Redesigning an antibody Fv against a Triticum GRF-type domain-containing protein

Target sequence: MSSGSHGSSASSRFRSGGTSPIPYRVHPMDYEPSVNCYCGRKAPLLTSWTDANPGRRYLCCSRATQGCGFWRWFDPRASPYLRQLLLDLRSKIVRMEGKNALLHMSLEQALCKARR

Starting Fv, with VH and VL each numbered sequentially: VH: EVQLVESGGGLVQPGGSLRLSCAASGFTISSANMTWVRQAPGKGLEWVSYISGGGGNTYYADSVKGRFTISRDNSKNTLYLQMNSLRAEDTAVYYCARATTGEPKRTMVVWGQGTLVTVSS VL: DIQMTQSPSSLSASVGDRVTITCQASQDIEEALNWYQQKPGKAPKLLIYDAEDLHTGVPSRFSGSGSGTDFTFTISSLQPEDIATYYCQQIYGRALTFGQGTKVEIK

Co-folded model of the target and the binder:
Amino acid sequence: MSSGSHGSSASSRFRSGGTSPIPYRVHPMDYEPSVNCYCGRKAPLLTSWTDANPGRRYLCCSRATQGCGFWRWFDPRASPYLRQLLLDLRSKIVRMEGKNALLHMSLEQALCKARR
Amino acid sequence: EVQLVESGGGLVQPGGSLRLSCAASGFTISSANMTWVRQAPGKGLEWVSYISGGGGNTYYADSVKGRFTISRDNSKNTLYLQMNSLRAEDTAVYYCARATTGEPKRTMVVWGQGTLVTVSS
Amino acid sequence: DIQMTQSPSSLSASVGDRVTITCQASQDIEEALNWYQQKPGKAPKLLIYDAEDLHTGVPSRFSGSGSGTDFTFTISSLQPEDIATYYCQQIYGRALTFGQGTKVEIK
Repeated sequence: MSSGSHGSSASSRFRSGGTSPIPYRVHPMDYEPSVNCYCGRKAPLLTSWTDANPGRRYLCCSRATQGCGFWRWFDPRASPYLRQLLLDLRSKIVRMEGKNALLHMSLEQALCKARR
Repeated sequence: EVQLVESGGGLVQPGGSLRLSCAASGFTISSANMTWVRQAPGKGLEWVSYISGGGGNTYYADSVKGRFTISRDNSKNTLYLQMNSLRAEDTAVYYCARATTGEPKRTMVVWGQGTLVTVSS
Repeated sequence: DIQMTQSPSSLSASVGDRVTITCQASQDIEEALNWYQQKPGKAPKLLIYDAEDLHTGVPSRFSGSGSGTDFTFTISSLQPEDIATYYCQQIYGRALTFGQGTKVEIK
């Protein structure tokens, strides 16, 4: 499940593996020139957040379970330094989002008790 | 635990037909990318066929195109390979494998034990 | 279909030796190249995916490199349990073609 889920319905169809801490700054379909998957549809430009390829953009088939298996890396591999930095930042964001969720639950519980 | 078990191999005459089965457990086959890979005795691995999750895309090696059909039965959680017009060069151990979706893409991380098909007069 | 040419077809080396296997694709496949190990009578086992990424649980003596058309698989210090046949596989195209394999033996 993606963290930082603003505008989530369209974004969820284009998720990579791993946690995605950053919403797309540019919509996955708003790049040029177009690249088509094997199905003949424009491939979305997405960002991976897996341990191996954090922050690395790729093109894939837009169909979920019916996908044609098309995959092309858009960016080269990051240096080991940059890869580790991005993983550390991803971990920090996940931890902070967990803390915010717990605080939100505590606030809702306090408001519910105060009402009675 | 994820497992794949092939069955249906055996001896068949040239021109005959055979259907291989691959029973999956520990995951739902309908959402998985699945493949068949064969290996003739003493020879290397040869990719045979691929089916995407949901079954929307199938691909075949040129050597089997038009003769083999990959399919699945989601209610039985089972992958099939229908092999028609069999030839001596189709003699091999047939493996089914689950391929990853997303990242890494189409990487065969789970393999069955294989089933032997012998095509001989 | 994309053809994969693997070399050598076989090799013998001593325990502790560095072993290198190469794979050449008939076209640019970026990094879409996997390496598998197969021991006699067993199903293949994934070692490396996307040219250089080690699969979980695979010893660090195994490594891969390359992009485009030329790829290298290395065992930094050959162990007795590494006797096997090794295969590359391209995953770039519709077909998922293998190299013909390299048999590795101990002298």

All structures and binding effects here are model predictions, and experiments might show otherwise.

1. Problem: How would a binder carrying VL R94P fare against the starting design, our reference? Solution: Likely on par, so the reference stands. In CDR-L3, proline rests against target Y38 as arginine did, suggesting that this contact needs no positive charge.

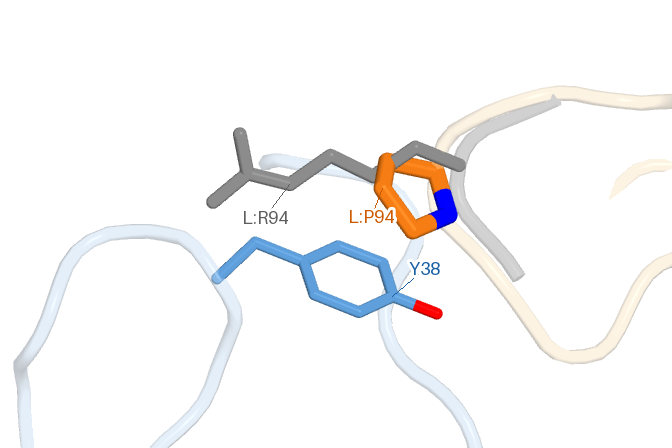
VL R94P beside target Y38, with the old side chain gray, the new one orange and target residues blue. Only one of the repeated predictions is pictured each time, with dashes for its possible hydrogen bonds; a bond that most other predictions lack is treated as absent in the text.

2. Problem: What is the binding outcome of VL E30L/E52Y? Solution: Impaired binding is predicted, and the pair is dropped. VL E30 (CDR-L1) only grazes target R72 and W73, while VL E52 (CDR-L2) forms a salt bridge with target R77. The mutant cannot be placed reliably. Losing that bridge is a plausible cause, but neither substitution is isolated.

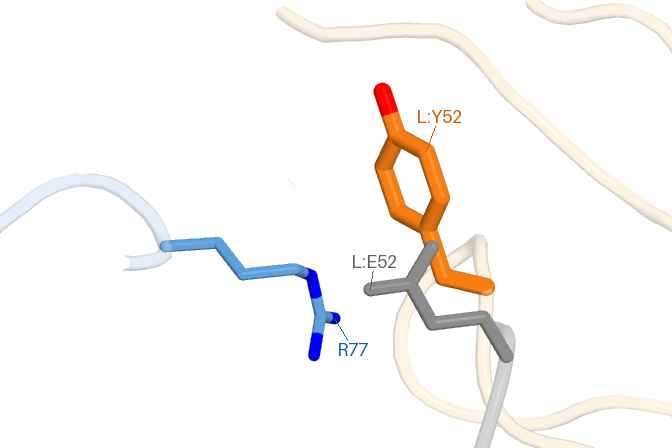
VL E52Y and target R77.

3. Problem: Does VL Y49R/D50I bring about stronger binding? Solution: No, predicted binding weakens sharply, and the reference stays. Framework residue VL Y49 brushes target A52, and VL D50 (CDR-L2) makes a backbone hydrogen bond with target R77. The mutant's position is uncertain, but adding a positive charge and removing an acid near that arginine may be unfavorable.

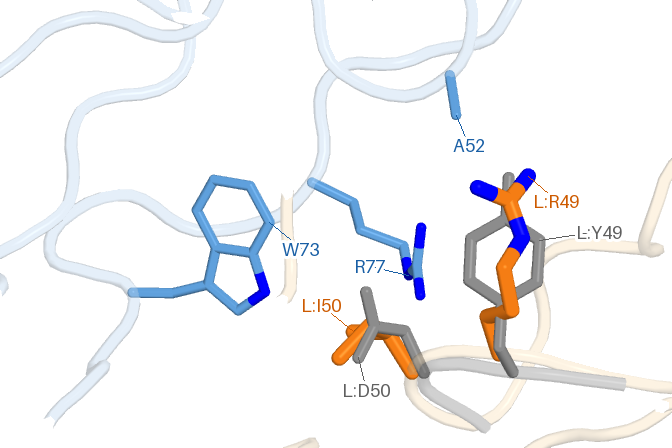
VL Y49R/D50I with target A52, W73 and R77.

4. Problem: Does VH G55L/G102R affect binding? Solution: It seems to: modelled binding weakens, so neither is kept. VH G55 (CDR-H2) has no steady target contact, and VH G102 (CDR-H3) skims target W71. With no reliable structure for the mutant, contacts cannot explain the loss.

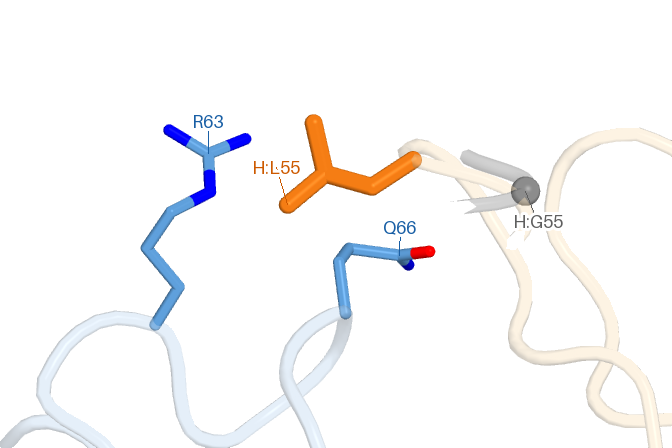
VH G55L near target R63 and Q66.

5. Problem: Is VL E30W predicted to strengthen or weaken binding? Solution: To weaken it greatly, and it is discarded. The glutamate meets target R72 and W73 only lightly, and the tryptophan mutant settles into no trustworthy arrangement. A bulky hydrophobic group may suit this charged edge of the site poorly.

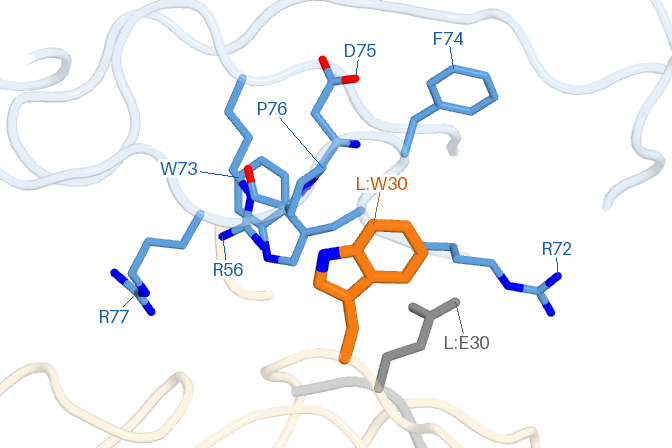
VL E30W among target R56, R72, W73 and R77.

6. Problem: Is it true that VH N33L leaves binding unaffected? Solution: No, binding is expected to rise, and this mutant becomes the reference. Neither side chain at this CDR-H1 position steadily touches the target. Elsewhere, VH N57 gains packing against target G67, while VH Y59 loses its hydrogen bond to the target C68 backbone. The benefit is presumably indirect.

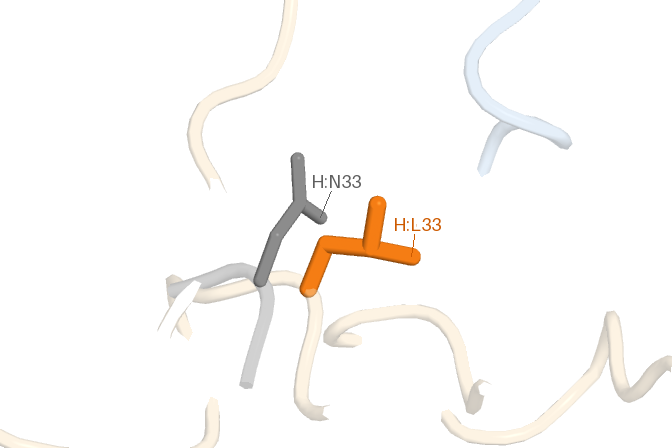
VH N33L, with no target residue close enough to draw.

7. Problem: How would VL D53E fare against the new reference? Solution: Likely better, and it is carried forward. Both acids form a salt bridge from CDR-L2 to target R77, and VL Y92 loses a backbone hydrogen bond with target Y38. Glutamate's extra methylene may let it reach the arginine more comfortably, though the contacts alone do not explain the gain.

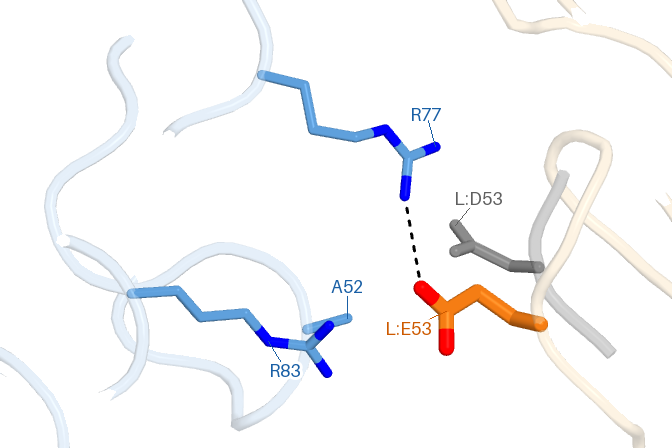
VL D53E with target A52, R77 and R83.

8. Problem: What happens to binding with VH E103D/VL Y92K? Solution: The prediction is impaired binding, so the reference holds. In CDR-H3, aspartate keeps glutamate's hydrogen bonds to target S48, T50 and N53 and its packing against target T50, W71 and W73. In CDR-L3, lysine still lies against target R72, but replaces an aromatic ring with a like charge. The shorter acid, the lost ring or both could be responsible.

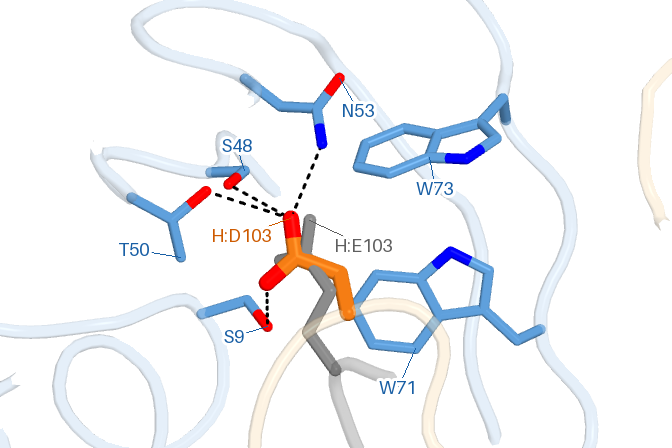
VH E103D with target S48, T50, N53, W71 and W73.

9. Problem: Does VH E103R give stronger binding than the reference? Solution: No, computed binding is far weaker, and it is set aside. Arginine loses the hydrogen bonds to target S48, T50 and N53 and the packing against both tryptophans, keeping only contact with target T50. This polar cluster seems to want a hydrogen-bond acceptor, whereas arginine's side chain is a donor.

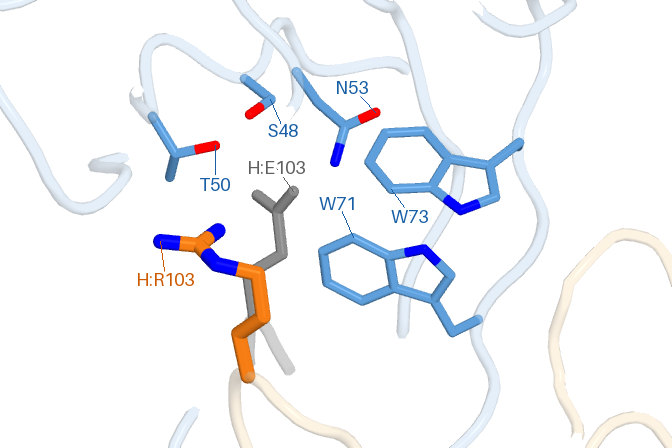
VH E103R with target S48, T50, N53, W71 and W73.

10. Problem: Does VH G102T/K105P change how well the Fv binds? Solution: It appears to: predicted binding improves, giving a new reference. Threonine, like glycine, just brushes target W71. Proline keeps lysine's contact with target W71 and adds target G69, while VH T101 now meets target T65 and VH Y59 meets target Y38 and C68. Both substitutions restrict the backbone and may steady CDR-H3, but their shares cannot be separated.

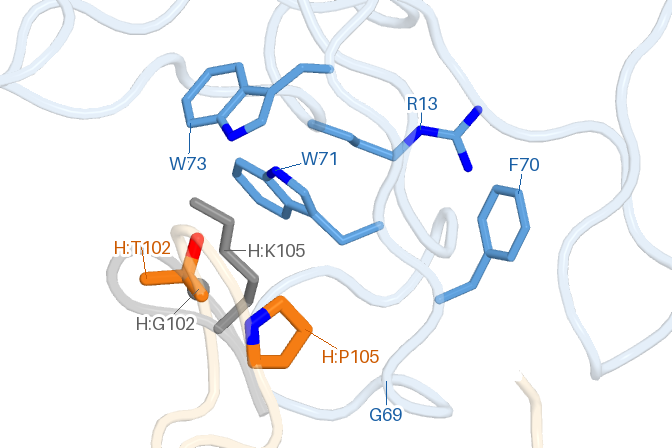
VH G102T/K105P near target G69, F70, W71 and W73.

11. Problem: Is VL E30D/A95P predicted to strengthen or weaken binding? Solution: To weaken it, so the reference remains. Aspartate grazes target R72 but no longer W73, and VL 95 in CDR-L3 makes no steady contact either way. VL G93 loses its backbone hydrogen bond with target Y38, so proline might be distorting the loop.

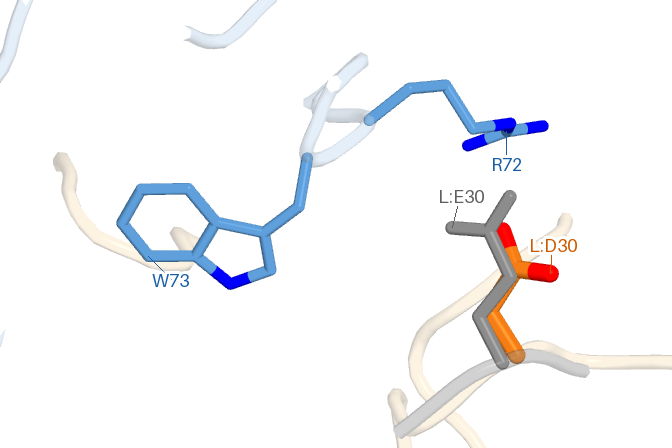
VL E30D beside target R72 and W73.

12. Problem: Would VH E103D/VL Y92E leave binding unaffected? Solution: No, predicted binding drops steeply, and the pair is not kept. Aspartate again preserves the contacts of VH E103. At VL 92, glutamate trades tyrosine's packing and backbone hydrogen bond with target R72 for a salt bridge. Since both charges here fare poorly alongside VH E103D, repulsion alone cannot explain mutant 8. The ring, the longer acid or both probably matter.

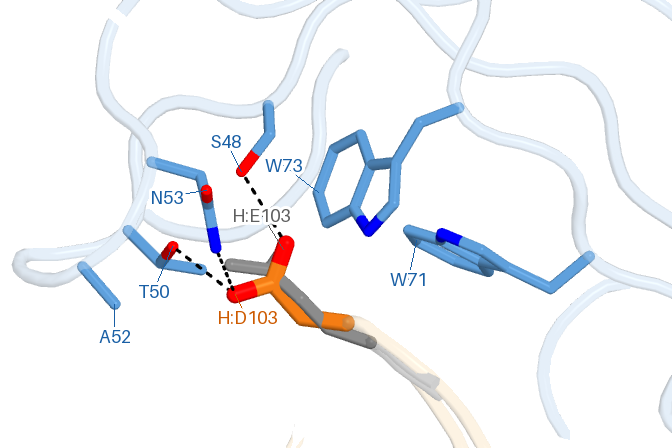
VH E103D with target S48, T50, N53, W71 and W73.

13. Problem: How would VH Y50V/P105S compare with the reference? Solution: Likely on par, so nothing changes. In CDR-H2, valine gives up tyrosine's hydrogen bond to the target C68 backbone. Serine stays against target W71 and hydrogen-bonds to the target G69 backbone, where proline only packed. Gains and losses may cancel.

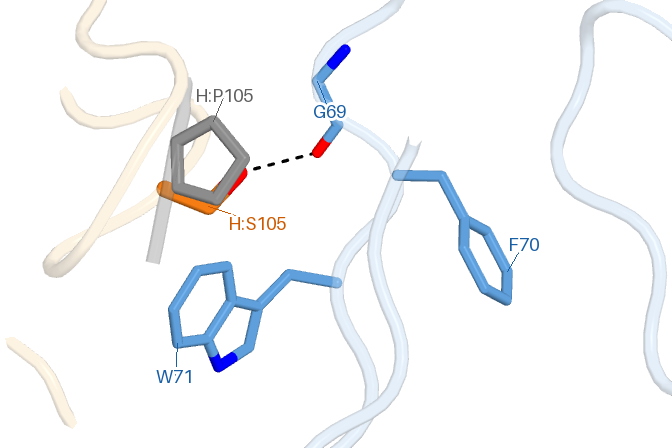
VH P105S with target G69, F70 and W71.

14. Problem: What is the binding outcome of VH E103F? Solution: Impaired binding in the model, so glutamate stays. Phenylalanine still sits against target W71 and W73 but cannot hydrogen-bond to target S48, T50 or N53. Keeping the tryptophan contacts may be why it suffers less than arginine did.

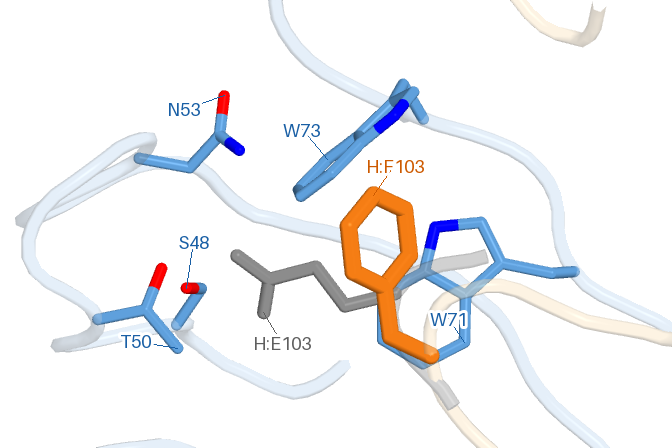
VH E103F with target S48, T50, N53, W71 and W73.

15. Problem: Does VL G93Y bring about stronger binding? Solution: No, predicted binding about matches the reference, which is retained. Glycine's backbone hydrogen bond with target Y38 gives way to a glancing contact, but VL R94 picks up such a bond, perhaps compensating.

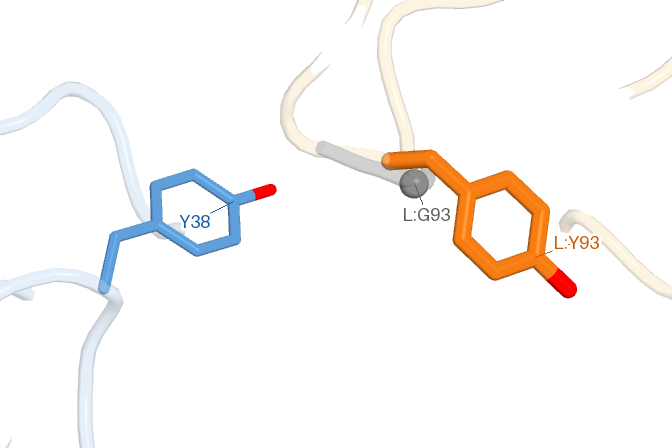
VL G93Y beside target Y38.

16. Problem: Does VL E30D/R94L affect binding? Solution: Not appreciably in the model, so the reference stands. Aspartate has no steady target contact, and leucine leans on target Y38 as arginine and proline did. VL E30D looks tolerable here, which casts suspicion on VL A95P in mutant 11.

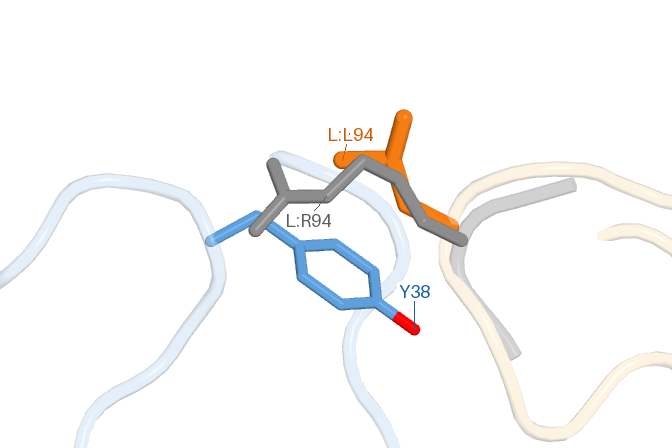
VL R94L beside target Y38.

17. Problem: Is VH G53R/P104N/R106K with VL L96P predicted to strengthen or weaken binding? Solution: To strengthen it, and all four are kept. In CDR-H2, VH G53 only brushed target Q66, whereas arginine packs against target T65 and hydrogen-bonds with it backbone to backbone. VH N104 keeps proline's contact with target W71. VH K106 preserves hydrogen bonds to target Y38 and the G69 backbone, while shedding arginine's G69 packing and its like-charge approach to target R72. VL 96 still makes no steady contact. The Fv also shifts, bringing VH S52 onto target Q66, so no single substitution can take the credit.

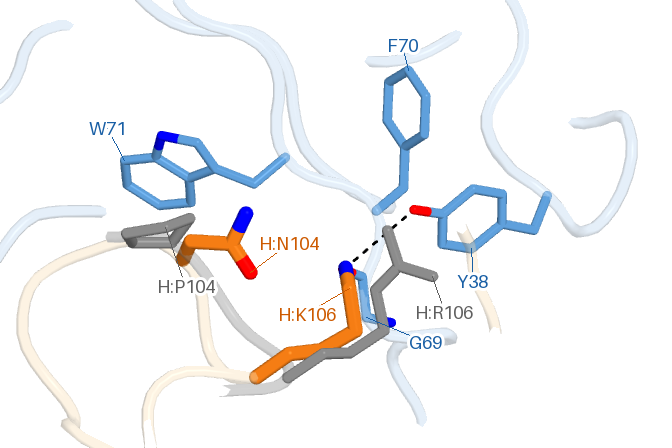
VH P104N/R106K with target Y38, G69, F70 and W71.

The best design overall is mutant 17, carrying VH N33L/G53R/G102T/P104N/K105P/R106K and VL D53E/L96P. It is predicted to bind far better than the start, with a confidently modelled interface.

Final sequence: VH: EVQLVESGGGLVQPGGSLRLSCAASGFTISSALMTWVRQAPGKGLEWVSYISRGGGNTYYADSVKGRFTISRDNSKNTLYLQMNSLRAEDTAVYYCARATTTENPKTMVVWGQGTLVTVSS VL: DIQMTQSPSSLSASVGDRVTITCQASQDIEEALNWYQQKPGKAPKLLIYDAEELHTGVPSRFSGSGSGTDFTFTISSLQPEDIATYYCQQIYGRAPTFGQGTKVEIK

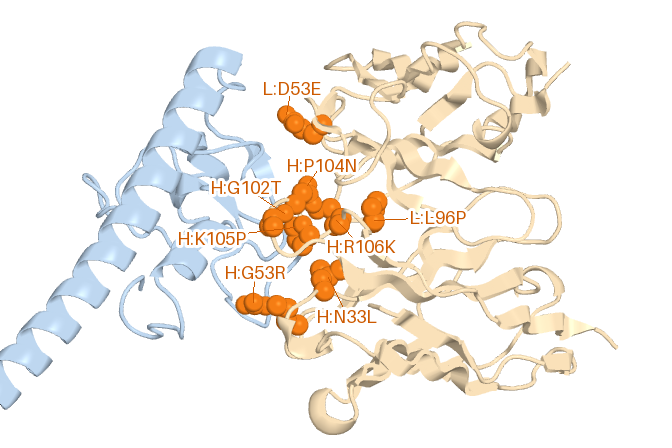
The final complex, with the target pale blue, the binder pale orange and side chains that differ from the start as orange spheres.

What does this target want? The predictions favor glutamate at VH 103, hydrogen-bonding to target T50 and N53 while lying against target W71 and W73. They favor acids around target R56 and R77, supplied by VL E31, D50, E52 and E53, with glutamate preferred to aspartate at VL 53. Tyrosine at VL 92 packs against target R72, while VL 94 accepts varied side chains against target Y38. CDR-H2 holds target T65 to C68 largely through backbone hydrogen bonds, and VH P105 and K106 cover target G69. Leucine is favored at VH 33, despite making no steady contact.

The predictions disfavor arginine or phenylalanine at VH 103 and tryptophan at VL 30. Removing CDR-L2 acids, charging VL 92, shortening VH E103, enlarging VH G55 and placing proline at VL 95 also look risky, though each appears only in combination with another substitution.